# Substitutions in a minibinder against a Rickettsiales nucleoside triphosphate pyrophosphatase

Target sequence: MLSNKEVLVLASSSEGRLKLLHSMQIYPDQICHPDIDETPLKDELPKSLALRLAITKAKKVSSGFSDAIIIAADTVSACGRRILPKASSDEDVMNCLKLLSGRRHRVYSAVSVLRIHQGKIEKQISKLTINIIRFKQLDESEIINYILSKEGLNKSGGCNIEGMASGFIKWMKGTVSSIIGLPLYETISLIKSIKHL

Starting binder sequence: MLTLEDAQEAFERANRVVRRAQPGAHVMAFVVRPGPGEPLVVNVYRAPPDPDDEDLELVLLGEVVLPPAMDGATIEEVAERLTEATERLLR

Folding the sequences together gives this model.
């Protein structure tokens, strides 16, 4: 089997994930939205959810290809066992900021790389990274100002750490790419590993 | 009717048996229903010894399809099937 017939697929509609791959001069041949049920299972831990969704997204997209390497990812923000969903309203953003103020939370970033050959999954390797973000204590005016910016809408945990919320971060452990949504070190390593079949 | 939760519990029981028989073999599984009306699939992965390790890497060992005939099975019966299947995947 020759790698030049094998397409590279990003199983994500995330512009941020695509931008991260482009920054490493990795250009997927196709971008496919994985249409799966992302609802957490009863009592599912945040890390299990991230891994399960990344794995499932890769498998779902793979059914549309004979020969491909598929990259899928999922990112779950959590405070303890509490999963922080995407904020859909100003109230959601406010509640997230009040929860995270003066505390640390975890960003679980999973990547799954899957090789399908002649319509059969040949190999799938997945990795989970655990990142920690500590916010400073936020005063009410900072919370209000952030809500007015609308920057937290549709963001997991109600915050865009690449924007104004970067000023809330007291310290972090992990990598920038993992926290954004695609752990680049691990992704590149897995792509290289899966190609050595 | 066999649910995702039942199949996950069945795998947890199977894993305790497998771990006892092969203490160095560490596996995790995720159960999915690929589509409406389709059988449950248990995806089995080799995992590192400590699942809480920050360097968690999972390598797919294989898939175990739970056929519709098992919809009336007990969790214990499903666990026995998953034990045998997981042991085969580890060989």
């Amino acid at each position: 089997m020759l790698s030049n017939k094998e397409v590279l697929v990003l199983a994500s509609s995330s512009e941020g994930r695509l931008k991260l791959l482009h920054s490493m001069q990795i250009y997927p041949d196709q971008i496919c939205h994985p249409d799966i049920d992302e609802t957490p299972l009863k009592d599912e831990l945040p890390k299990s959810l991230a891994l399960r969704l990344a794995i499932t997204k890769a498998k779902k997209v793979s059914s549309g290809f004979s020969d491909a390497i598929i990259i899928a990812a999922d990112t779950v923000s959590a405070c303890g066992r509490r999963i922080l969903p995407k904020a859909s309203s100003d109230e959601d953003v406010m509640n997230c900021l009040k929860l995270l103020s003066g505390r640390r939370h975890r960003v679980y970033s999973a990547v799954s790389v899957l090789r399908i050959h002649q319509g059969k999954i040949e190999k799938q390797i997945s990795k989970l990274t655990i990142n920690i973000i500590r916010f400073k204590q936020l005063d009410e005016s900072e919370i209000i100002n952030y809500i007015l910016s609308k920057e937290g809408l549709n963001k997991s945990g109600g915050c865009n750490i690449e924007g104004m919320a970067s000023g809330f971060i007291k310290w972090m452990k992990g990598t920038v790419s993992s926290i954004i949504g695609l752990p680049l070190y691990e992704t590149i390593s897995l792509i290289k590993s899966i190609k050595h079949l | 009717m066999l649910t995702l939760e039942d199949a996950q519990e069945a795998f947890e029981r199977a894993n305790r048996v497998v771990r006892r028989a092969q203490p160095g073999a560490h596996v995790m599984a995720f159960v999915v229903r690929p589509g409406p009306g389709e059988p449950l699939v248990v995806n089995v992965y080799r995992a590192p010894p400590d699942p809480d390790d920050e360097d968690l890497e999972l390598v797919l060992l294989g898939e175990v399809v739970l056929p519709p005939a098992m919809d009336g099975a007990t969790i214990e019966e499903v666990a026995e099937r998953l034990t045998e299947a997981t042991e085969r995947l580890l060989r």

The target is a nucleoside triphosphate pyrophosphatase from Rickettsiales, possibly one domain of it, and the binder is a 91-residue minibinder. In the starting model, the binder's third strand pairs with a target strand through backbone hydrogen bonds to Q124, S126 and L128. Its first two strands rest against a helical surface of the target that includes L51, R52, I55 and K59. All structures and effects described here come from computation, not from experiment.

Each mutant is built on the best design so far, called the current lead, and compared with it. Substitutions are always in the binder.

## 1. L58Y

L58Y has a positive predicted effect and becomes the current lead. Like leucine, the tyrosine in strand 3 lies against target L51 and shares a backbone hydrogen bond with S126, so its own contacts do not explain the gain. Elsewhere, binder M28 reaches target L51 and binder D55 forms a salt bridge with target K127, while binder F30 and E54 lose target S48 and K173, respectively.

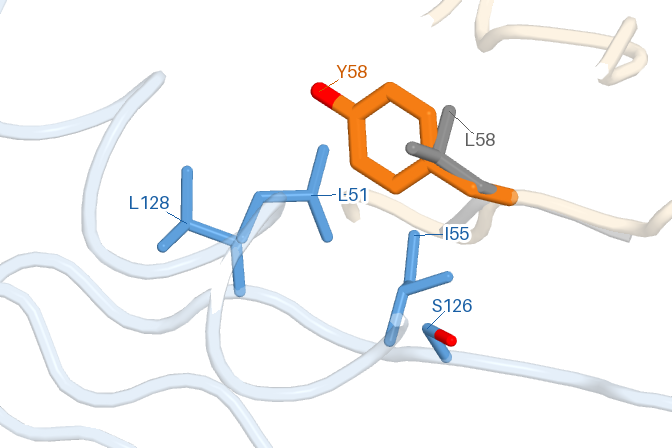
L58Y with the old side chain in gray, the new one in orange, and target L51, I55, S126 and L128 in blue. In every panel, a dashed line is a polar contact in that particular model; the description keeps to bonds found in a majority of the models.

## 2. Y58F

With Y58F, computed binding is essentially unchanged, and tyrosine stays. Phenylalanine keeps the contact with target L51 and the backbone bond to S126, and also leans on that serine. The tyrosine hydroxyl therefore seems to contribute little.

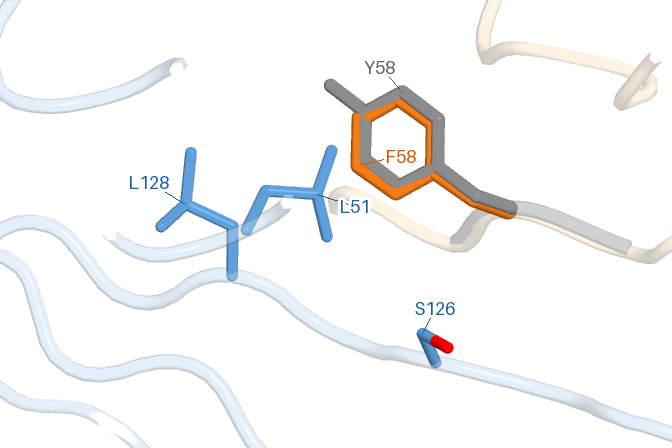
Y58F beside target L51, S126 and L128.

## 3. E57T

Computed binding goes up with E57T, which is carried forward. The glutamate in strand 3 lies along target I125 and K127 and forms a salt bridge with the lysine. Threonine gives up I125 but touches K127 and hydrogen-bonds to it. Its short, beta-branched side chain generally suits strands, which may outweigh the lost charge pair.

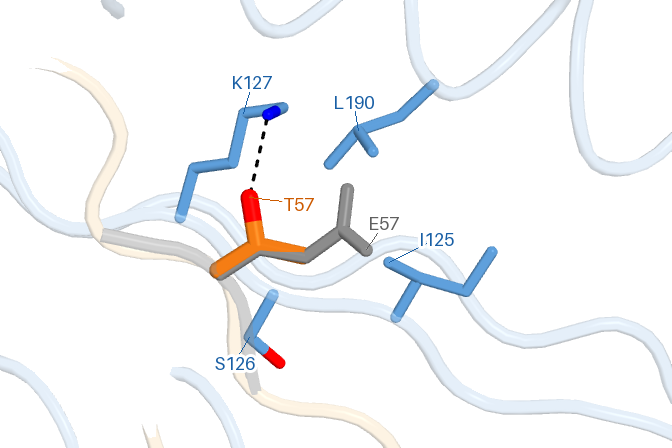
E57T with target I125, S126, K127 and L190.

## 4. Y58L

The reversion Y58L has a negative predicted effect and is dropped. Both side chains meet target L51, and the backbone bond to S126 persists. Binder T57 loses its hydrogen bond to target K127, although binder D52 gains a salt bridge to target K47 and binder L56 reaches target L51. The ring may help seat the surrounding strand.

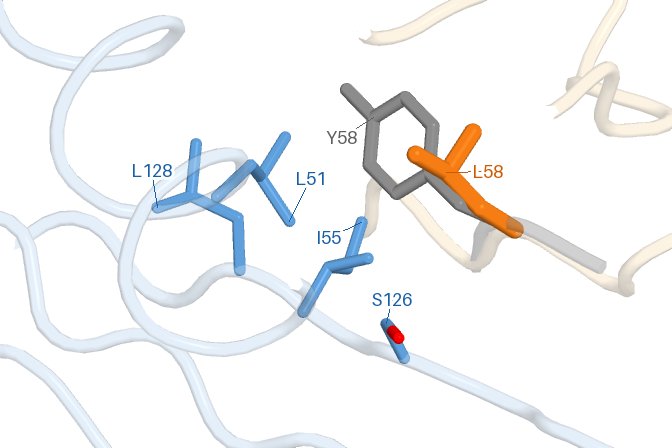
Y58L among target L51, I55, S126 and L128.

## 5. Y45V

For Y45V the predicted effect is positive, making this mutant the current lead. Tyrosine in strand 2 rests on target I55, whereas valine only grazes it. No new contact explains the improvement. A compact, strand-favoring residue may simply fit better between the binder's sheet and the target helix.

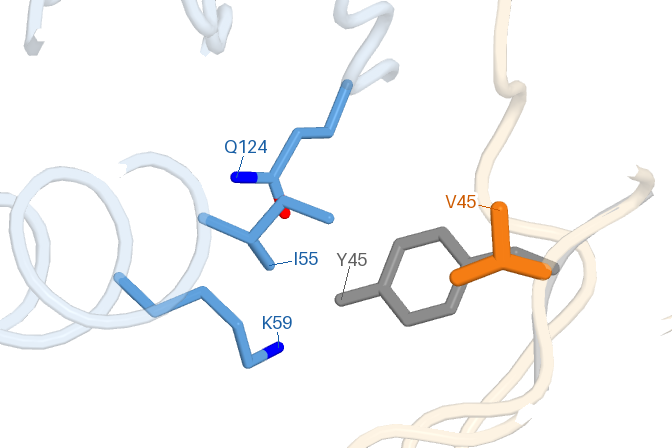
Y45V near target I55, K59 and Q124.

## 6. E5W/V45W

With E5W/V45W, computed binding goes down, and neither substitution is kept. Position 5, in the first helix, goes from no stable contact to brushing target K42. W45 presses on target I55 and Q124, and binder M28 reaches target L51, but binder N43 stops packing against target K59. Excess bulk at 45 would fit the previous result, though the two tryptophans cannot be judged separately.

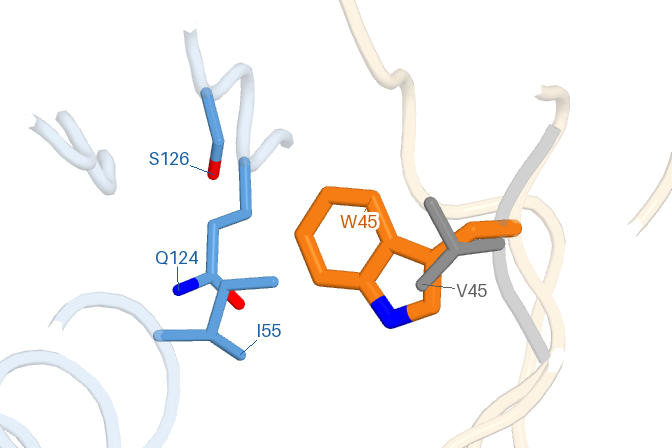
V45W with target I55, Q124 and S126.

## 7. D55K/E63H

The predicted effect of D55K/E63H is strongly negative, so the current lead stands. Two salt bridges disappear: one from loop residue D55 to target K127, the other from E63 in strand 3 to target K59. The new lysine finds no lasting partner, and the histidine hardly reaches K59. Lost charge complementarity is the likely cause, with each position's share unresolved.

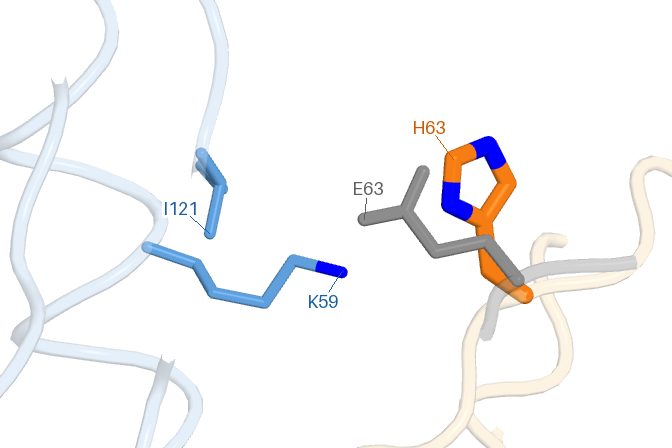
E63H beside target K59 and I121.

## 8. L56I/L60Y

Computed binding goes down sharply for L56I/L60Y, and both strand 3 substitutions are discarded. L56 packs against target L128 and I130 and makes a backbone bond to L128, whereas isoleucine merely skims target residues 126 to 128. Y60 retains the packing and backbone bond with target Q124 and adds packing and a hydrogen bond with K59. Binder M28 also gains target L51. Disrupted strand pairing at 56 is a plausible cause, but no mutant isolates it.

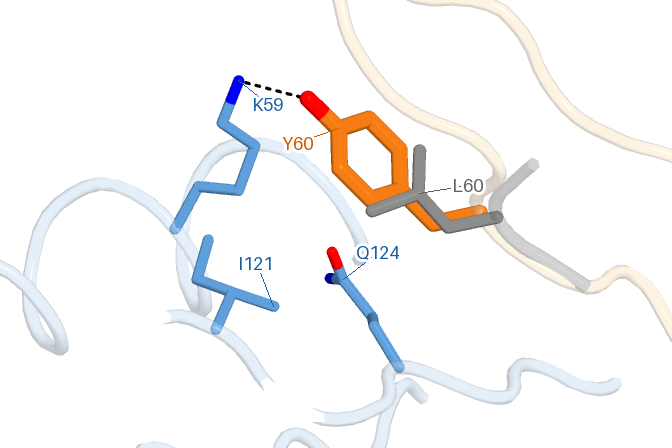
L60Y with target K59, I121 and Q124.

## 9. P68E

P68E is neutral in the prediction and is not adopted. Neither proline nor glutamate at this loop position holds a contact with the target, which probably explains why the added charge makes little difference.

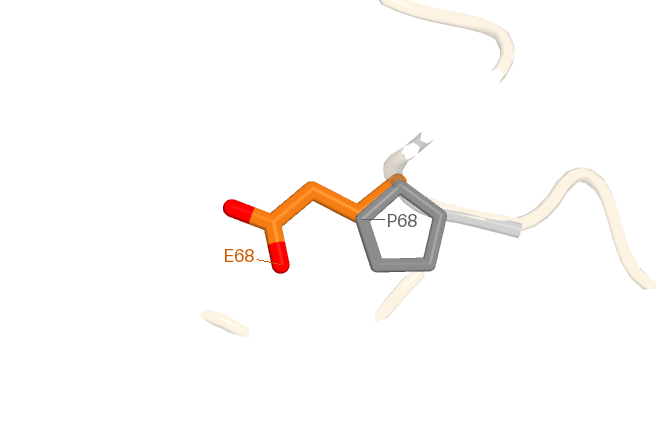
P68E, with no target residue close enough to be drawn.

## 10. T57Y

T57Y gives a negative predicted effect, and threonine remains. Tyrosine trades the hydrogen bond to target K127 for packing against I125, K127 and L190. Binder E54 gains a backbone hydrogen bond to that lysine, but binder D55 loses its salt bridge to it, and binder L56 loses both its backbone bond and its packing with target L128. Accommodating the ring appears to pull the neighboring residues out of place.

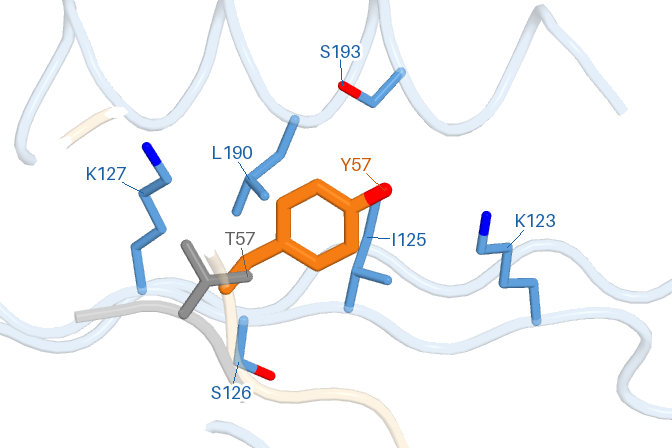
T57Y amid target residues including I125, K127 and L190.

## 11. D55V

With D55V, computed binding goes down by a large margin, so aspartate is retained. Valine touches target K127 and T129 but cannot form the salt bridge. Binder P51, E54 and T57 gain contacts with target K47, I130 and K127, respectively, while binder L56 and Y58 lose packing against target I130 and S126. This single substitution suggests that the acidic group matters, in agreement with D55K/E63H.

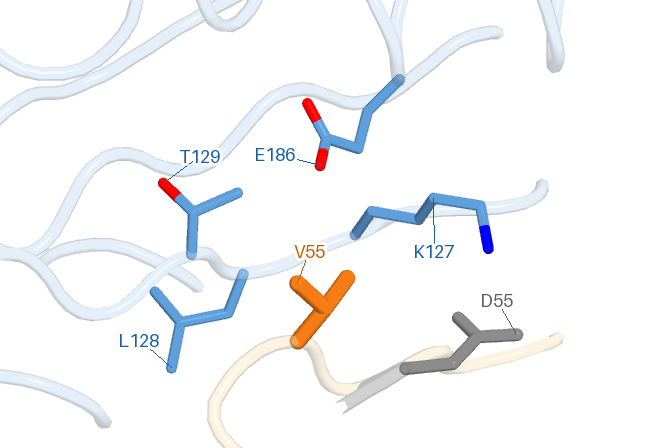
D55V near target K127, L128, T129 and E186.

## 12. Y58V

Y58V has a large negative predicted effect and is set aside. Valine keeps the packing and backbone bond with target S126 but no longer reaches L51. Binder D55 and T57 lose their polar bonds to target K127, and binder L56 leaves target I130. D55 instead meets target T129 and the backbone of I130, close to the like-charged E186. A preference for strands apparently cannot make up for the missing ring.

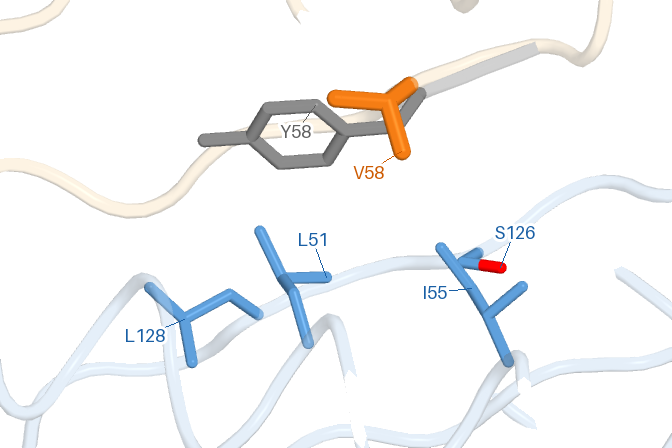
Y58V with target L51, I55, S126 and L128.

## 13. Y58L

When Y58L is repeated, now with V45 present, computed binding goes down steeply, and tyrosine stays. Leucine preserves the contact with target L51 and the backbone bond to S126, but loses packing against that serine. Binder L56 also slips off target I130. New contacts from binder P51 and D52 to target K47, and from binder E63 to target K59, do not compensate. Taken together, the variants at 58 point to a preference for an aromatic side chain.

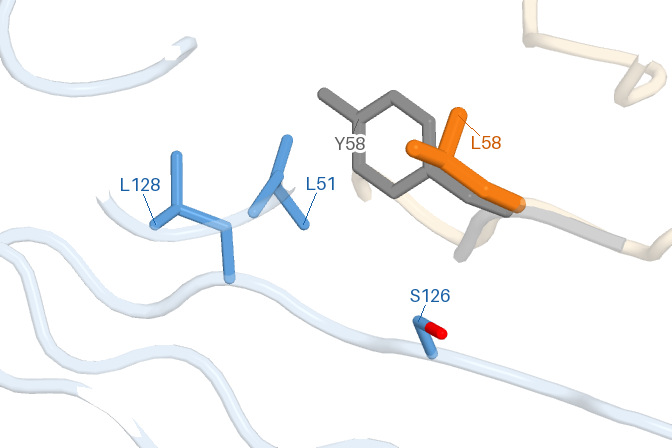
Y58L beside target L51, S126 and L128.

## 14. L4F

The predicted effect of L4F is negative, leaving the current lead in place. Either side chain in the first helix contacts target L41. Binder M28 gains target L51, and binder R33 gains a salt bridge to target D37, so the contacts offer no clear reason for the decline.

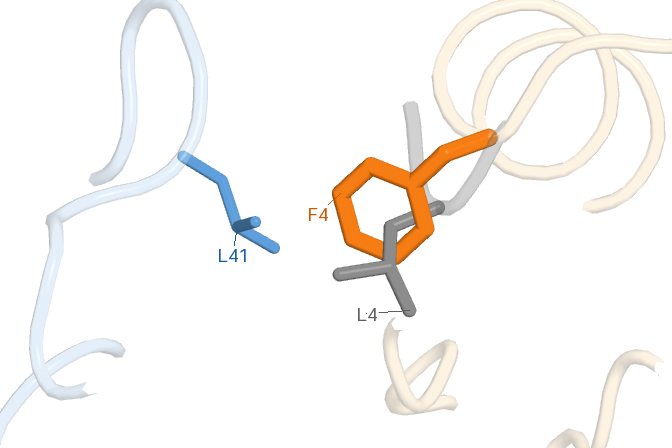
L4F next to target L41.

## 15. P34Q

Computed binding holds about level with P34Q, and proline stays. The loop proline lightly touches target K60, while glutamine makes similarly faint contact with K59 and K60. This side chain seems too peripheral for the exchange to matter.

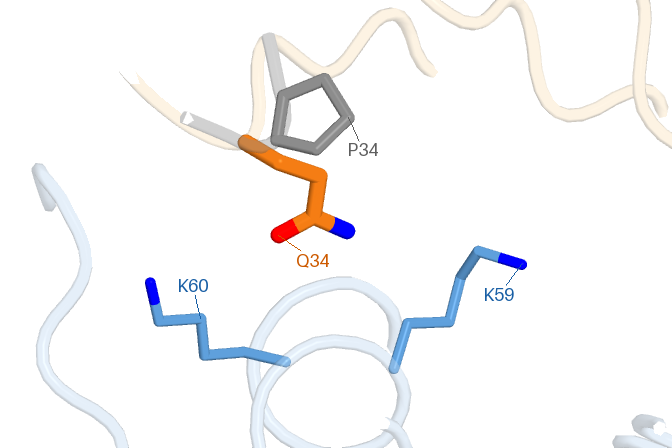
P34Q near target K59 and K60.

## 16. V32Q/L60W

With V32Q/L60W, computed binding goes up, and both substitutions are kept. In strand 1, glutamine maintains valine's packing against target T56 and adds a hydrogen bond to its backbone. In strand 3, tryptophan keeps leucine's packing and backbone bond with target Q124 and extends to the hydrophobic I121. Each adds an interaction while preserving the old ones, and either or both could account for the gain.

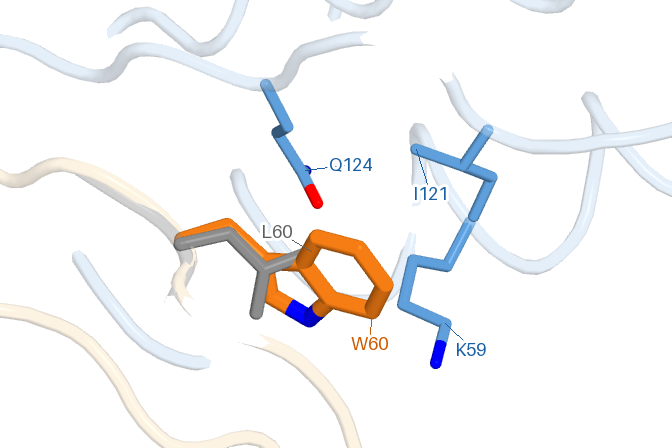
L60W with target K59, I121 and Q124.

## The final design

The best design is mutant 16, which carries V32Q/Y45V/E57T/L58Y/L60W relative to the start. Its predicted binding is far better than that of the starting binder, and its interface is modelled with confidence.

Final binder sequence: MLTLEDAQEAFERANRVVRRAQPGAHVMAFVQRPGPGEPLVVNVVRAPPDPDDEDLTYVWLGEVVLPPAMDGATIEEVAERLTEATERLLR

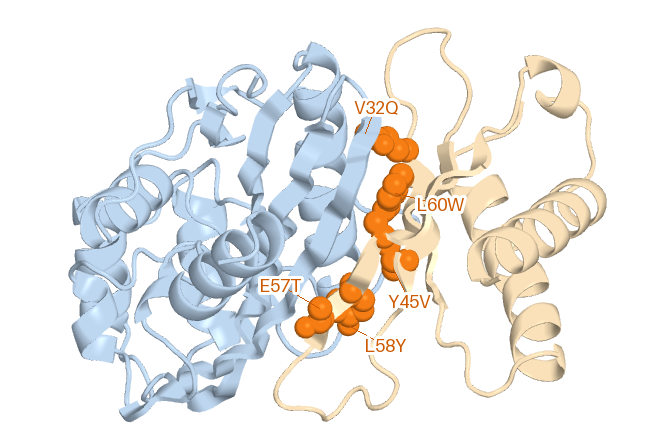
The final complex, with the target in pale blue, the binder in pale orange, and side chains that differ from the start as orange spheres.

## What this target wants from a binder

The predictions favor a paired strand, with binder positions 56, 58 and 60 making backbone bonds to target L128, S126 and Q124. Position 58 does best with tyrosine or phenylalanine against target L51, and position 57 with a threonine that hydrogen-bonds to target K127. Leucine at 56 covers target L128 and I130. Acidic residues flank this stretch, with binder D55 facing target K127 and binder E63 facing target K59, though only D55 is tested alone.

Over the target's helical surface, the favored design places F30 against target L51, R52 and I55, N43 in a hydrogen bond with target K59, and a small valine at 45. Leucine at 4 is preferred to phenylalanine beside target L41. Binder Q32 and W60, which reach target T56 and I121, are favored as a pair.

The predictions argue against leucine or valine at 58, removing the charge at 55, tyrosine at 57 and, probably, bulky rings in general at 45. Extra contacts alone are a poor guide, since mutants that gain them while losing the bond to target L128 or the D55 salt bridge have lower computed binding.